The target is a T9SS type A sorting domain-containing protein from an unclassified Flavobacterium.

Target sequence: MLKIILSPNPTSRFLNLNFKSQGKKGKLKVINTSGQIILEKNIFSQNGIFQDQFDVSRLNNGVYILLVQDEKKGDCKKFIKQ

Starting antibody Fv, numbered sequentially along its heavy (H:) and light (L:) chains: VH: EVQLQQSGPVLVKPGASVKISCKASGYDFTDHNMHWVRQSNGKSLEWIGRIDPENGKTSYKHNFKDKASLTVDKSSSTAYMELHSLTSEDSAVYYCARNILFYWGQGTTLTVSS VL: QAVVTQESALTTSPGETVTLTCRSSTGAITEYNVVNWVQEKPDHLFTGLIAGRDVRTPGVPARFSGSLIGDKAALTITGAQTEDEAIYFCALVINGEWVFGGGTKLTVL

Folding the sequences together gives this model.
């Protein structure tokens, strides 16, 4: 089971993603409240940890869902842009 | 391990209101929206609405806006759906499901009969 | 008003590859749509299989995969097993609301 850490939340600009997984390759998607996937990118682990930072300053203010997966399974977490 | 435990089956008469509970465990309750869905007599699933347990904010499918009221109790990690002015057409199995429909409760059978 | 359409029933055999499809009345399903697949087994047991087009829920066997085929979403079971006999629903988010298909009854003989 993926334990997703997002910080800061809420955020105005940078969102830091951290989750532990045995996988080496992963993917993330950002979903807006209308149900659109507005960002999709590949991510890669180092020492069993997936880490990424991305700039959300250009997103409209509101609630988003981050959907992440390793090679086998995924989970999601809510974040707030303000 | 994520678990959603719903309250037991309910038999009521037309015009009644009922409140269905969904107790969450295995995750931080306020990190995920809770959705409610029903299935009527082998028909397709109907999305009823969702609630953000952090702030209590709700969104409903249009035809359920006057039928359902969603609430949460953060201290018990429990989501609630109250159903109003019940008719026999509301007889169904009702489910809670964690965002983004990854985990489902076991269902609550509601029977509305005269 | 959106209608999500699925095959009503499909039959396969153990070891065969079977593909279930999901179509939206609002237009083509694209890489920007959120599409989920949910399995219902006989004791009213609902399990999320696939979220966000192609992401498997924890515990879901690798034989289940989600994709797009033309204008439709698809769930493929590669090497179907007798335990995969179930009803499969697709769900789309359309204007911020979940819309479910009618479900496909998969029989594995």
């Amino acid at each position: 089971m993926l334990k997703i850490i997002l910080s800061p939340n809420p955020t105005s600009r940078f969102l830091n993603l951290n989750f532990k997984s045995q996988g080496k390759k992963g993917k993330l998607k950002v979903i807006n409240t209308s149900g659109q996937i507005i960002l999709e990118k590949n991510i890669f682990s180092q020492n069993g940890i997936f880490q990424d930072q991305f700039d959300v300053s250009r997103l409209n203010n509101g609630v988003y869902i981050l959907l992440v997966q390793d090679e086998k399974k995924g989970d999601c977490k809510k974040f707030i842009k303000q | 391990e994520v678990q959603l435990q719903q309250s037991g089956p309910v038999l009521v008469k037309p015009g009644a209101s009922v409140k269905i509970s969904c107790k969450a465990s295995g995750y931080d309750f306020t990190d995920h929206n809770m959705h409610w869905v029903r299935q009527s007599n082998g028909k397709s699933l109907e999305w009823i609405g969702r609630i953000d347990p952090e702030n209590g904010k709700t969104s409903y499918k249009h035809n359920f806006k006057d039928k359902a009221s969603l609430t949460v109790d953060k201290s018990s990690s429990t989501a609630y759906m109250e159903l109003h002015s019940l008719t026999s057409e509301d007889s169904a199995v009702y489910y809670c499901a964690r965002n983004i429909l990854f985990y489902w409760g076991q269902g609550t059978t509601l029977t509305v009969s005269s | 008003q959106a209608v999500v359409t699925q095959e009503s029933a499909l039959t396969t055999s153990p070891g065969e590859t079977v593909t279930l499809t999901c179509r939206s009345s609002t237009g083509a399903i694209t890489e920007y749509n959120v599409v989920n697949w949910v399995q219902e087994k006989p004791d009213h047991l609902f399990t999320g299989l696939i979220a966000g087009r192609d992401v498997r829920t924890p515990g879901v066997p690798a034989r289940f995969s989600g994709s797009l085929i033309g204008d439709k979403a698809a769930l493929t079971i590669t090497g179907a097993q007798t335990e995969d006999e179930a009803i499969y629903f697709c769900a789309l988010v359309i204007n911020g609301e979940w819309v479910f298909g009618g479900g496909t009854k998969l029989t594995v003989l």

All structures and binding effects here are model predictions, and experiments might show otherwise.

## Candidate 1

Swap in F to N at position H:102 and A to Y at L:51, and the antibody is predicted to bind far more weakly. H:F102 rests against target L67 and D75, while L:A51 grazes L67. The variant cannot be placed reliably, perhaps because it both removes a hydrophobic ring and crowds L67.

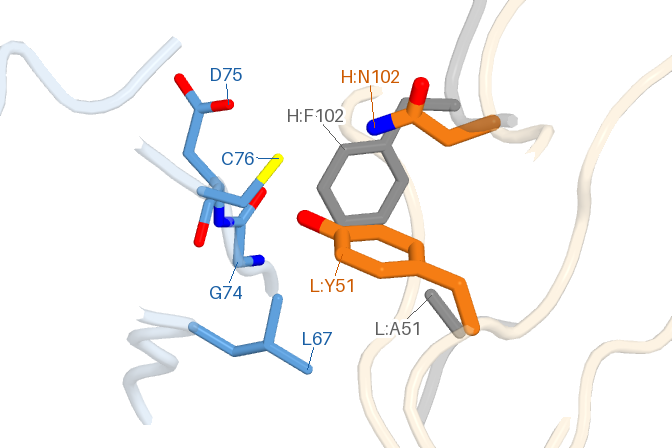
A to Y at L:51 and F to N at H:102 near target L67 and D75, with old side chains gray, new ones orange and target residues blue. In every panel, a dashed line is a polar contact in that particular model; only those that persist from model to model count as bonds in the text.

## Candidate 2

The thing to know about I to L at position H:100 is that it leaves predicted binding about the same. Isoleucine contacts target C76, while leucine also reaches I31, I65 and L67. The wider hydrophobic contact brings no clear gain, so the starting design remains the baseline.

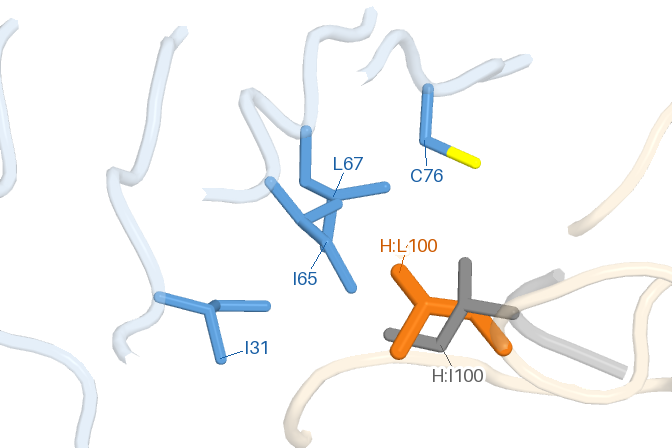
I to L at H:100 with target I31, I65, L67 and C76.

## Candidate 3

The predicted effect of Y to G at H:103, R to Q at L:53, T to D at L:57 and G to H at L:96 is strongly negative. In the baseline, L:R53 pairs with target E40, L:G96 hydrogen-bonds to the S34 backbone, and the other two make glancing contacts. The variant's binding mode is uncertain, and no single cause can be identified.

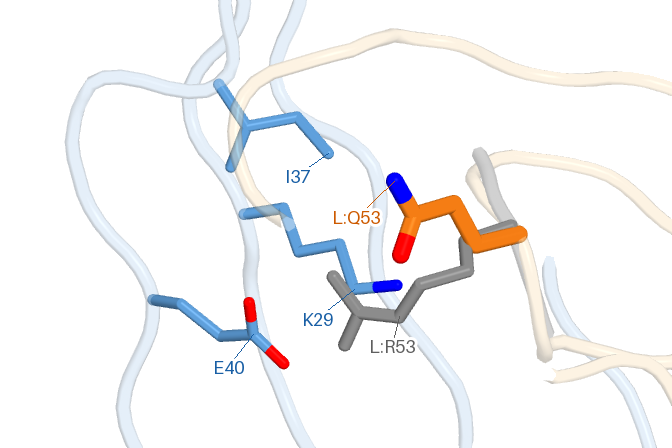
R to Q at L:53, overlaid on the baseline pose, with target K29, I37 and E40.

## Candidate 4

If I to L at H:100 and Y to R at L:32 are introduced, the predicted verdict is improvement. Both enter the baseline. H:L100 again spans the hydrophobic patch, and L:R32 keeps the backbone hydrogen bond to target I37. Elsewhere, L:P58 gains contact with M1, and L:D54 is no longer close to the like-charged E40. Since leucine alone was neutral, arginine probably contributes, by itself or in combination.

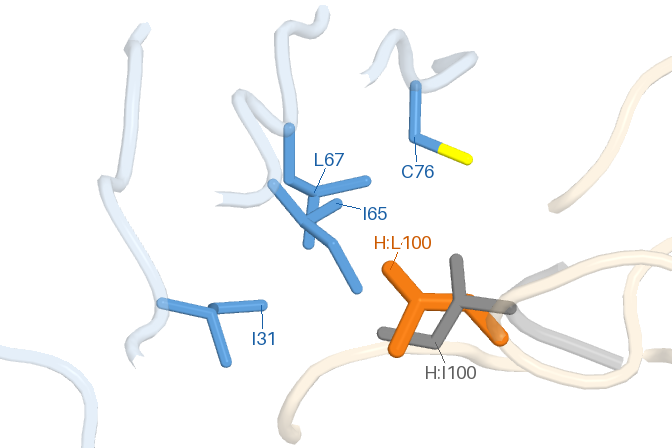
I to L at H:100 with target I31, I65, L67 and C76.

## Candidate 5

A candidate with D to P at H:31, L to K at H:100, Y to S at H:103 and N to E at L:33 probably binds far more loosely than the baseline. The model finds no dependable arrangement for it. Proline cannot preserve the H:D31 salt bridge to target K77, and lysine brings charge to a hydrophobic site. Either might contribute, as might the two substitutions at marginal contacts.

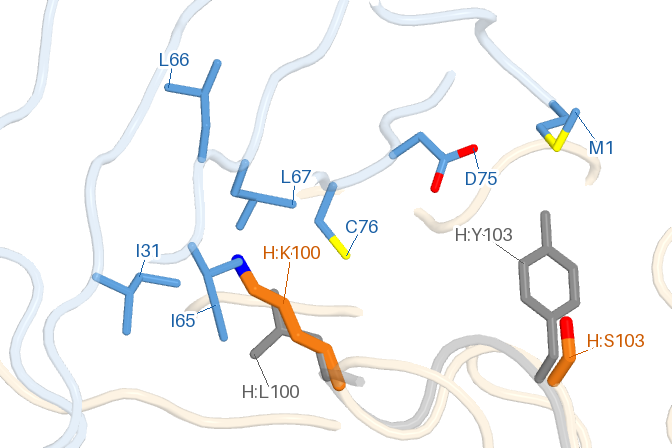
L to K at H:100 and Y to S at H:103, overlaid on the baseline pose, with target M1, I31, I65 and L67.

## Candidate 6

According to the structural model, R to V at position L:32 decreases binding. The backbone bond to target I37 survives, but L:D54 again lies close to E40. Arginine may ease that repulsion, which neither valine nor the original tyrosine can offset with a charge.

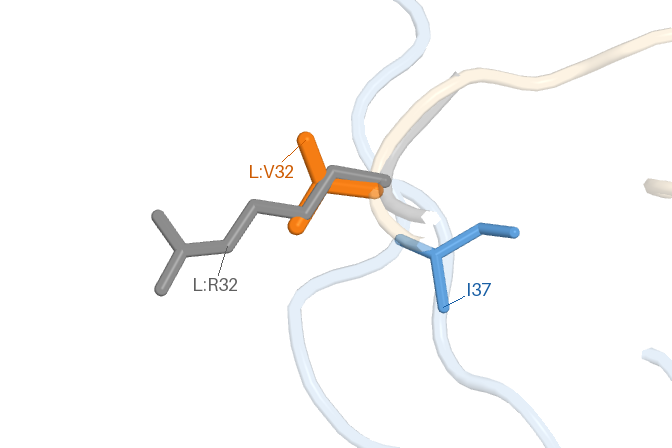
R to V at L:32 beside target I37.

## Candidate 7

Swap in D to L at H:52 and F to R at H:102, and the antibody ends up a weaker predicted binder. H:52 loses its salt bridge to target K78, although H:E54 forms one instead. H:R102 pairs with D75 and hydrogen-bonds to the G74 backbone, but gives up the ring's packing on L67 and C76. The new polar contacts apparently fail to repay the losses, which include the L:G96 bond to S34.

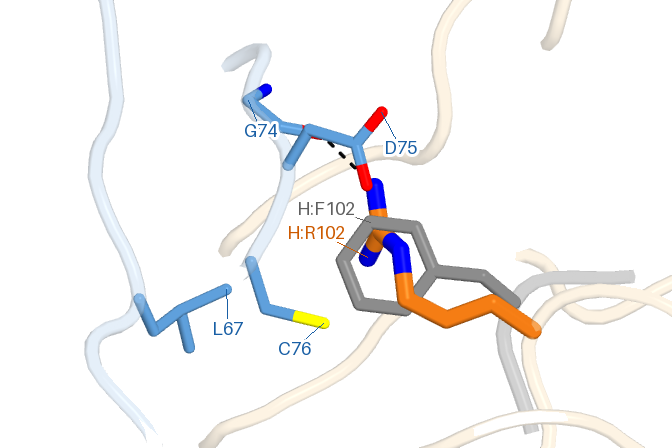
F to R at H:102 with target L67, G74, D75 and C76.

## Candidate 8

The thing to know about V to Y at position L:34 is that it greatly weakens the predicted interaction. Tyrosine keeps valine's contacts with target I31, G35 and I37, yet H:L100 loses touch with I31. The larger ring may disturb neighboring packing, although the contacts hardly explain so large a decline.

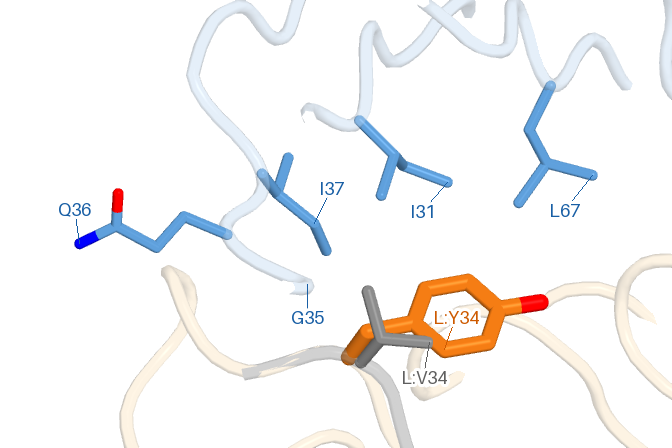
V to Y at L:34 with target I31, G35 and I37.

## Candidate 9

The computed effect of N to G at H:33, L to R at H:100, A to G at L:51 and P to A at L:58 is strongly negative. No trustworthy complex emerges. As in candidate 5, a charge faces the hydrophobic patch, but the other substitutions also trim side chains touching target K78, L67, M1 and K73, so the cause stays open.

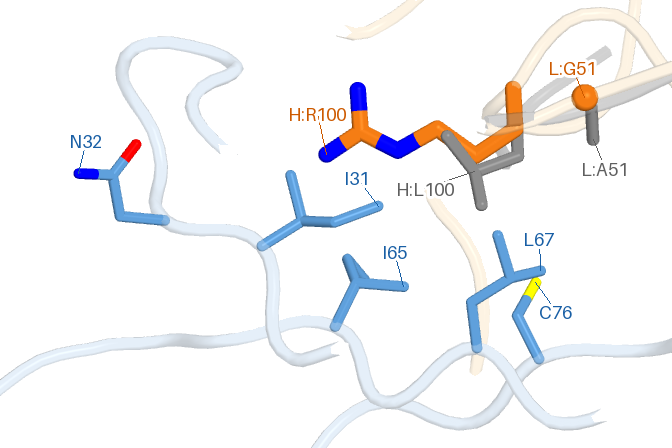
L to R at H:100 and A to G at L:51 with target I31, I65, L67 and C76.

## Candidate 10

If L to A at H:100 and Y to H at H:103 are introduced, the predicted verdict is severe impairment. Alanine only brushes target C76, abandoning I31, I65 and L67, while histidine loses tyrosine's faint contact with M1. Lost hydrophobic packing is the likelier explanation, though neither substitution is tested alone.

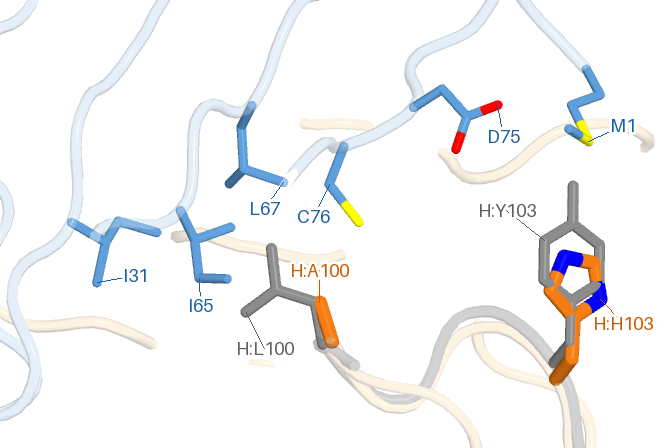
L to A at H:100 and Y to H at H:103 with target M1, I31, I65, L67 and C76.

## Candidate 11

Combining D to Y at H:31, R to N at H:98, N to R at L:33 and R to T at L:56 probably gives far looser binding than the baseline. The salt bridges from H:31 to target K77 and H:98 to D75 vanish, as do the hydrogen bonds from L:56 to the E71 and K72 backbone. L:R33 makes only slight contact. New backbone bonds to K78 and C76 apparently cannot compensate.

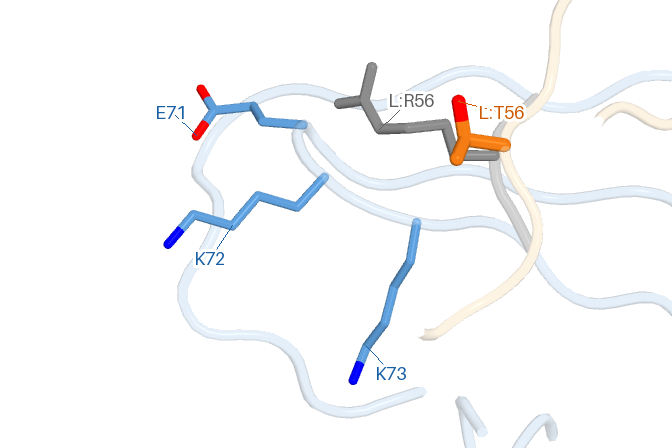
R to T at L:56 with target E71, K72 and K73.

## Candidate 12

According to the model, combining N to E at H:33, D to N at H:52, R to S at L:32 and G to F at L:96 sharply decreases binding. H:33 loses its light touch on target K78, and the H:52 salt bridge becomes a hydrogen bond. L:F96 lies against T33 and S34 but lacks glycine's backbone bond. L:S32 still bonds to I37, while L:D54 again approaches E40. These losses may add up.

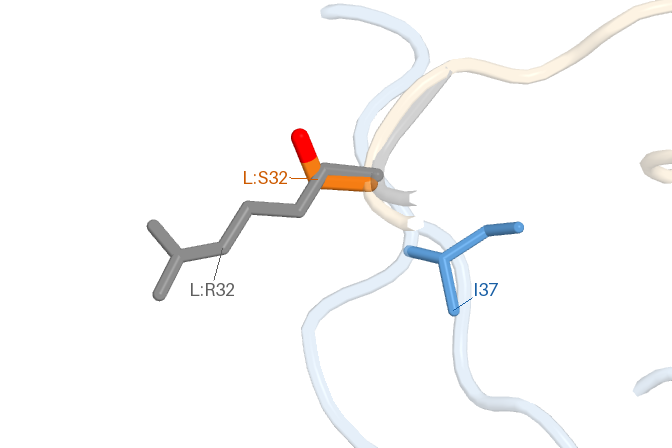
R to S at L:32 beside target I37.

## Candidate 13

Swap in N to E at position H:99 and the antibody becomes a stronger predicted binder, and the new baseline. Asparagine contacts target I65, whereas the longer glutamate also reaches C76. Its charge may suit this lysine-rich surface, but no new salt bridge appears, so added packing is the more direct explanation.

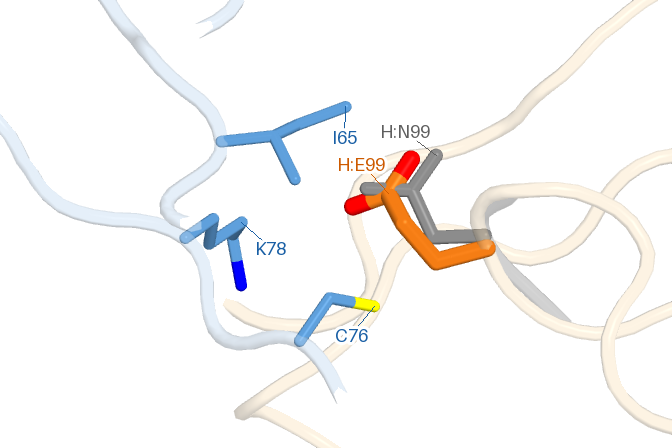
N to E at H:99 with target I65, C76 and K78.

## Candidate 14

The thing to know about H to N at H:32, E to T at L:31, R to N at L:53 and V to A at L:93 is that together they strengthen the predicted interaction. All four join the baseline. H:N32 trades packing on target C76 for a hydrogen bond to its backbone. L:N53 gives up the E40 salt bridge but removes a positive charge near K27 and K29. L:T31 still grazes I37, and L:A93 still contacts G35. L:N95 gains a backbone bond to S34 as L:V34 loses one to G35. The credit cannot be divided.

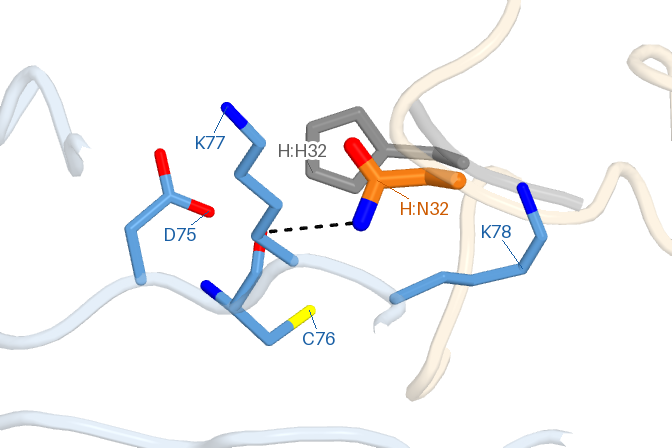
H to N at H:32 with target D75, C76, K77 and K78.

## Candidate 15

The predicted effect of T to V at position L:31 is about neutral. These similarly sized residues both just skim target I37, suggesting that the hydroxyl matters little. The baseline keeps threonine.

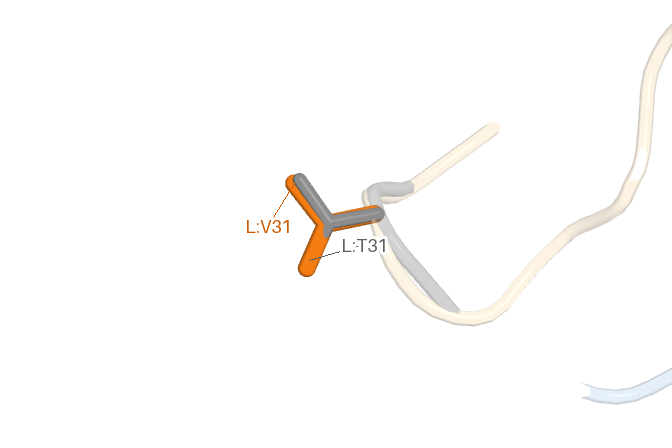
T to V at L:31, with no target residue near enough to draw.

## What the target asks of a binder

Candidate 14 is the best design overall, with a confidently modelled interface and far better predicted binding than the start.

Final sequence: VH: EVQLQQSGPVLVKPGASVKISCKASGYDFTDNNMHWVRQSNGKSLEWIGRIDPENGKTSYKHNFKDKASLTVDKSSSTAYMELHSLTSEDSAVYYCARELLFYWGQGTTLTVSS VL: QAVVTQESALTTSPGETVTLTCRSSTGAITTRNVVNWVQEKPDHLFTGLIAGNDVRTPGVPARFSGSLIGDKAALTITGAQTEDEAIYFCALAINGEWVFGGGTKLTVL

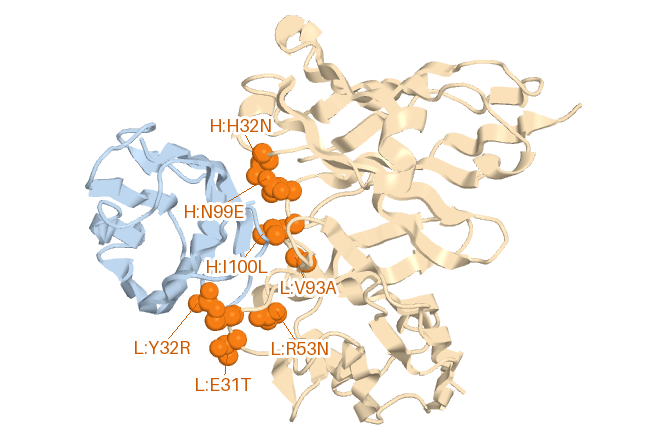
The final complex, target pale blue and binder pale orange, with side chains that differ from the start as orange spheres.

The predictions favor fitted hydrophobic side chains against target I31, I37, I65, L67 and C76: leucine or isoleucine at H:100, phenylalanine at H:102 and a compact valine at L:34. Single substitutions support glutamate over asparagine at H:99 and arginine over valine at L:32.

Around this core, the best design pairs H:D31 with K77, H:D52 with K78, H:R98 with D75 and L:D54 with K29. It also hydrogen-bonds to the target backbone through H:N32, L:R32, L:R56, L:N95 and L:G96.

The predictions disfavor a bulky ring at L:34. Less certainly, because these changes come in groups, they argue against charged or tiny residues at H:100, polar replacements at H:102, and removing the salt bridges to D75, K77 and K78.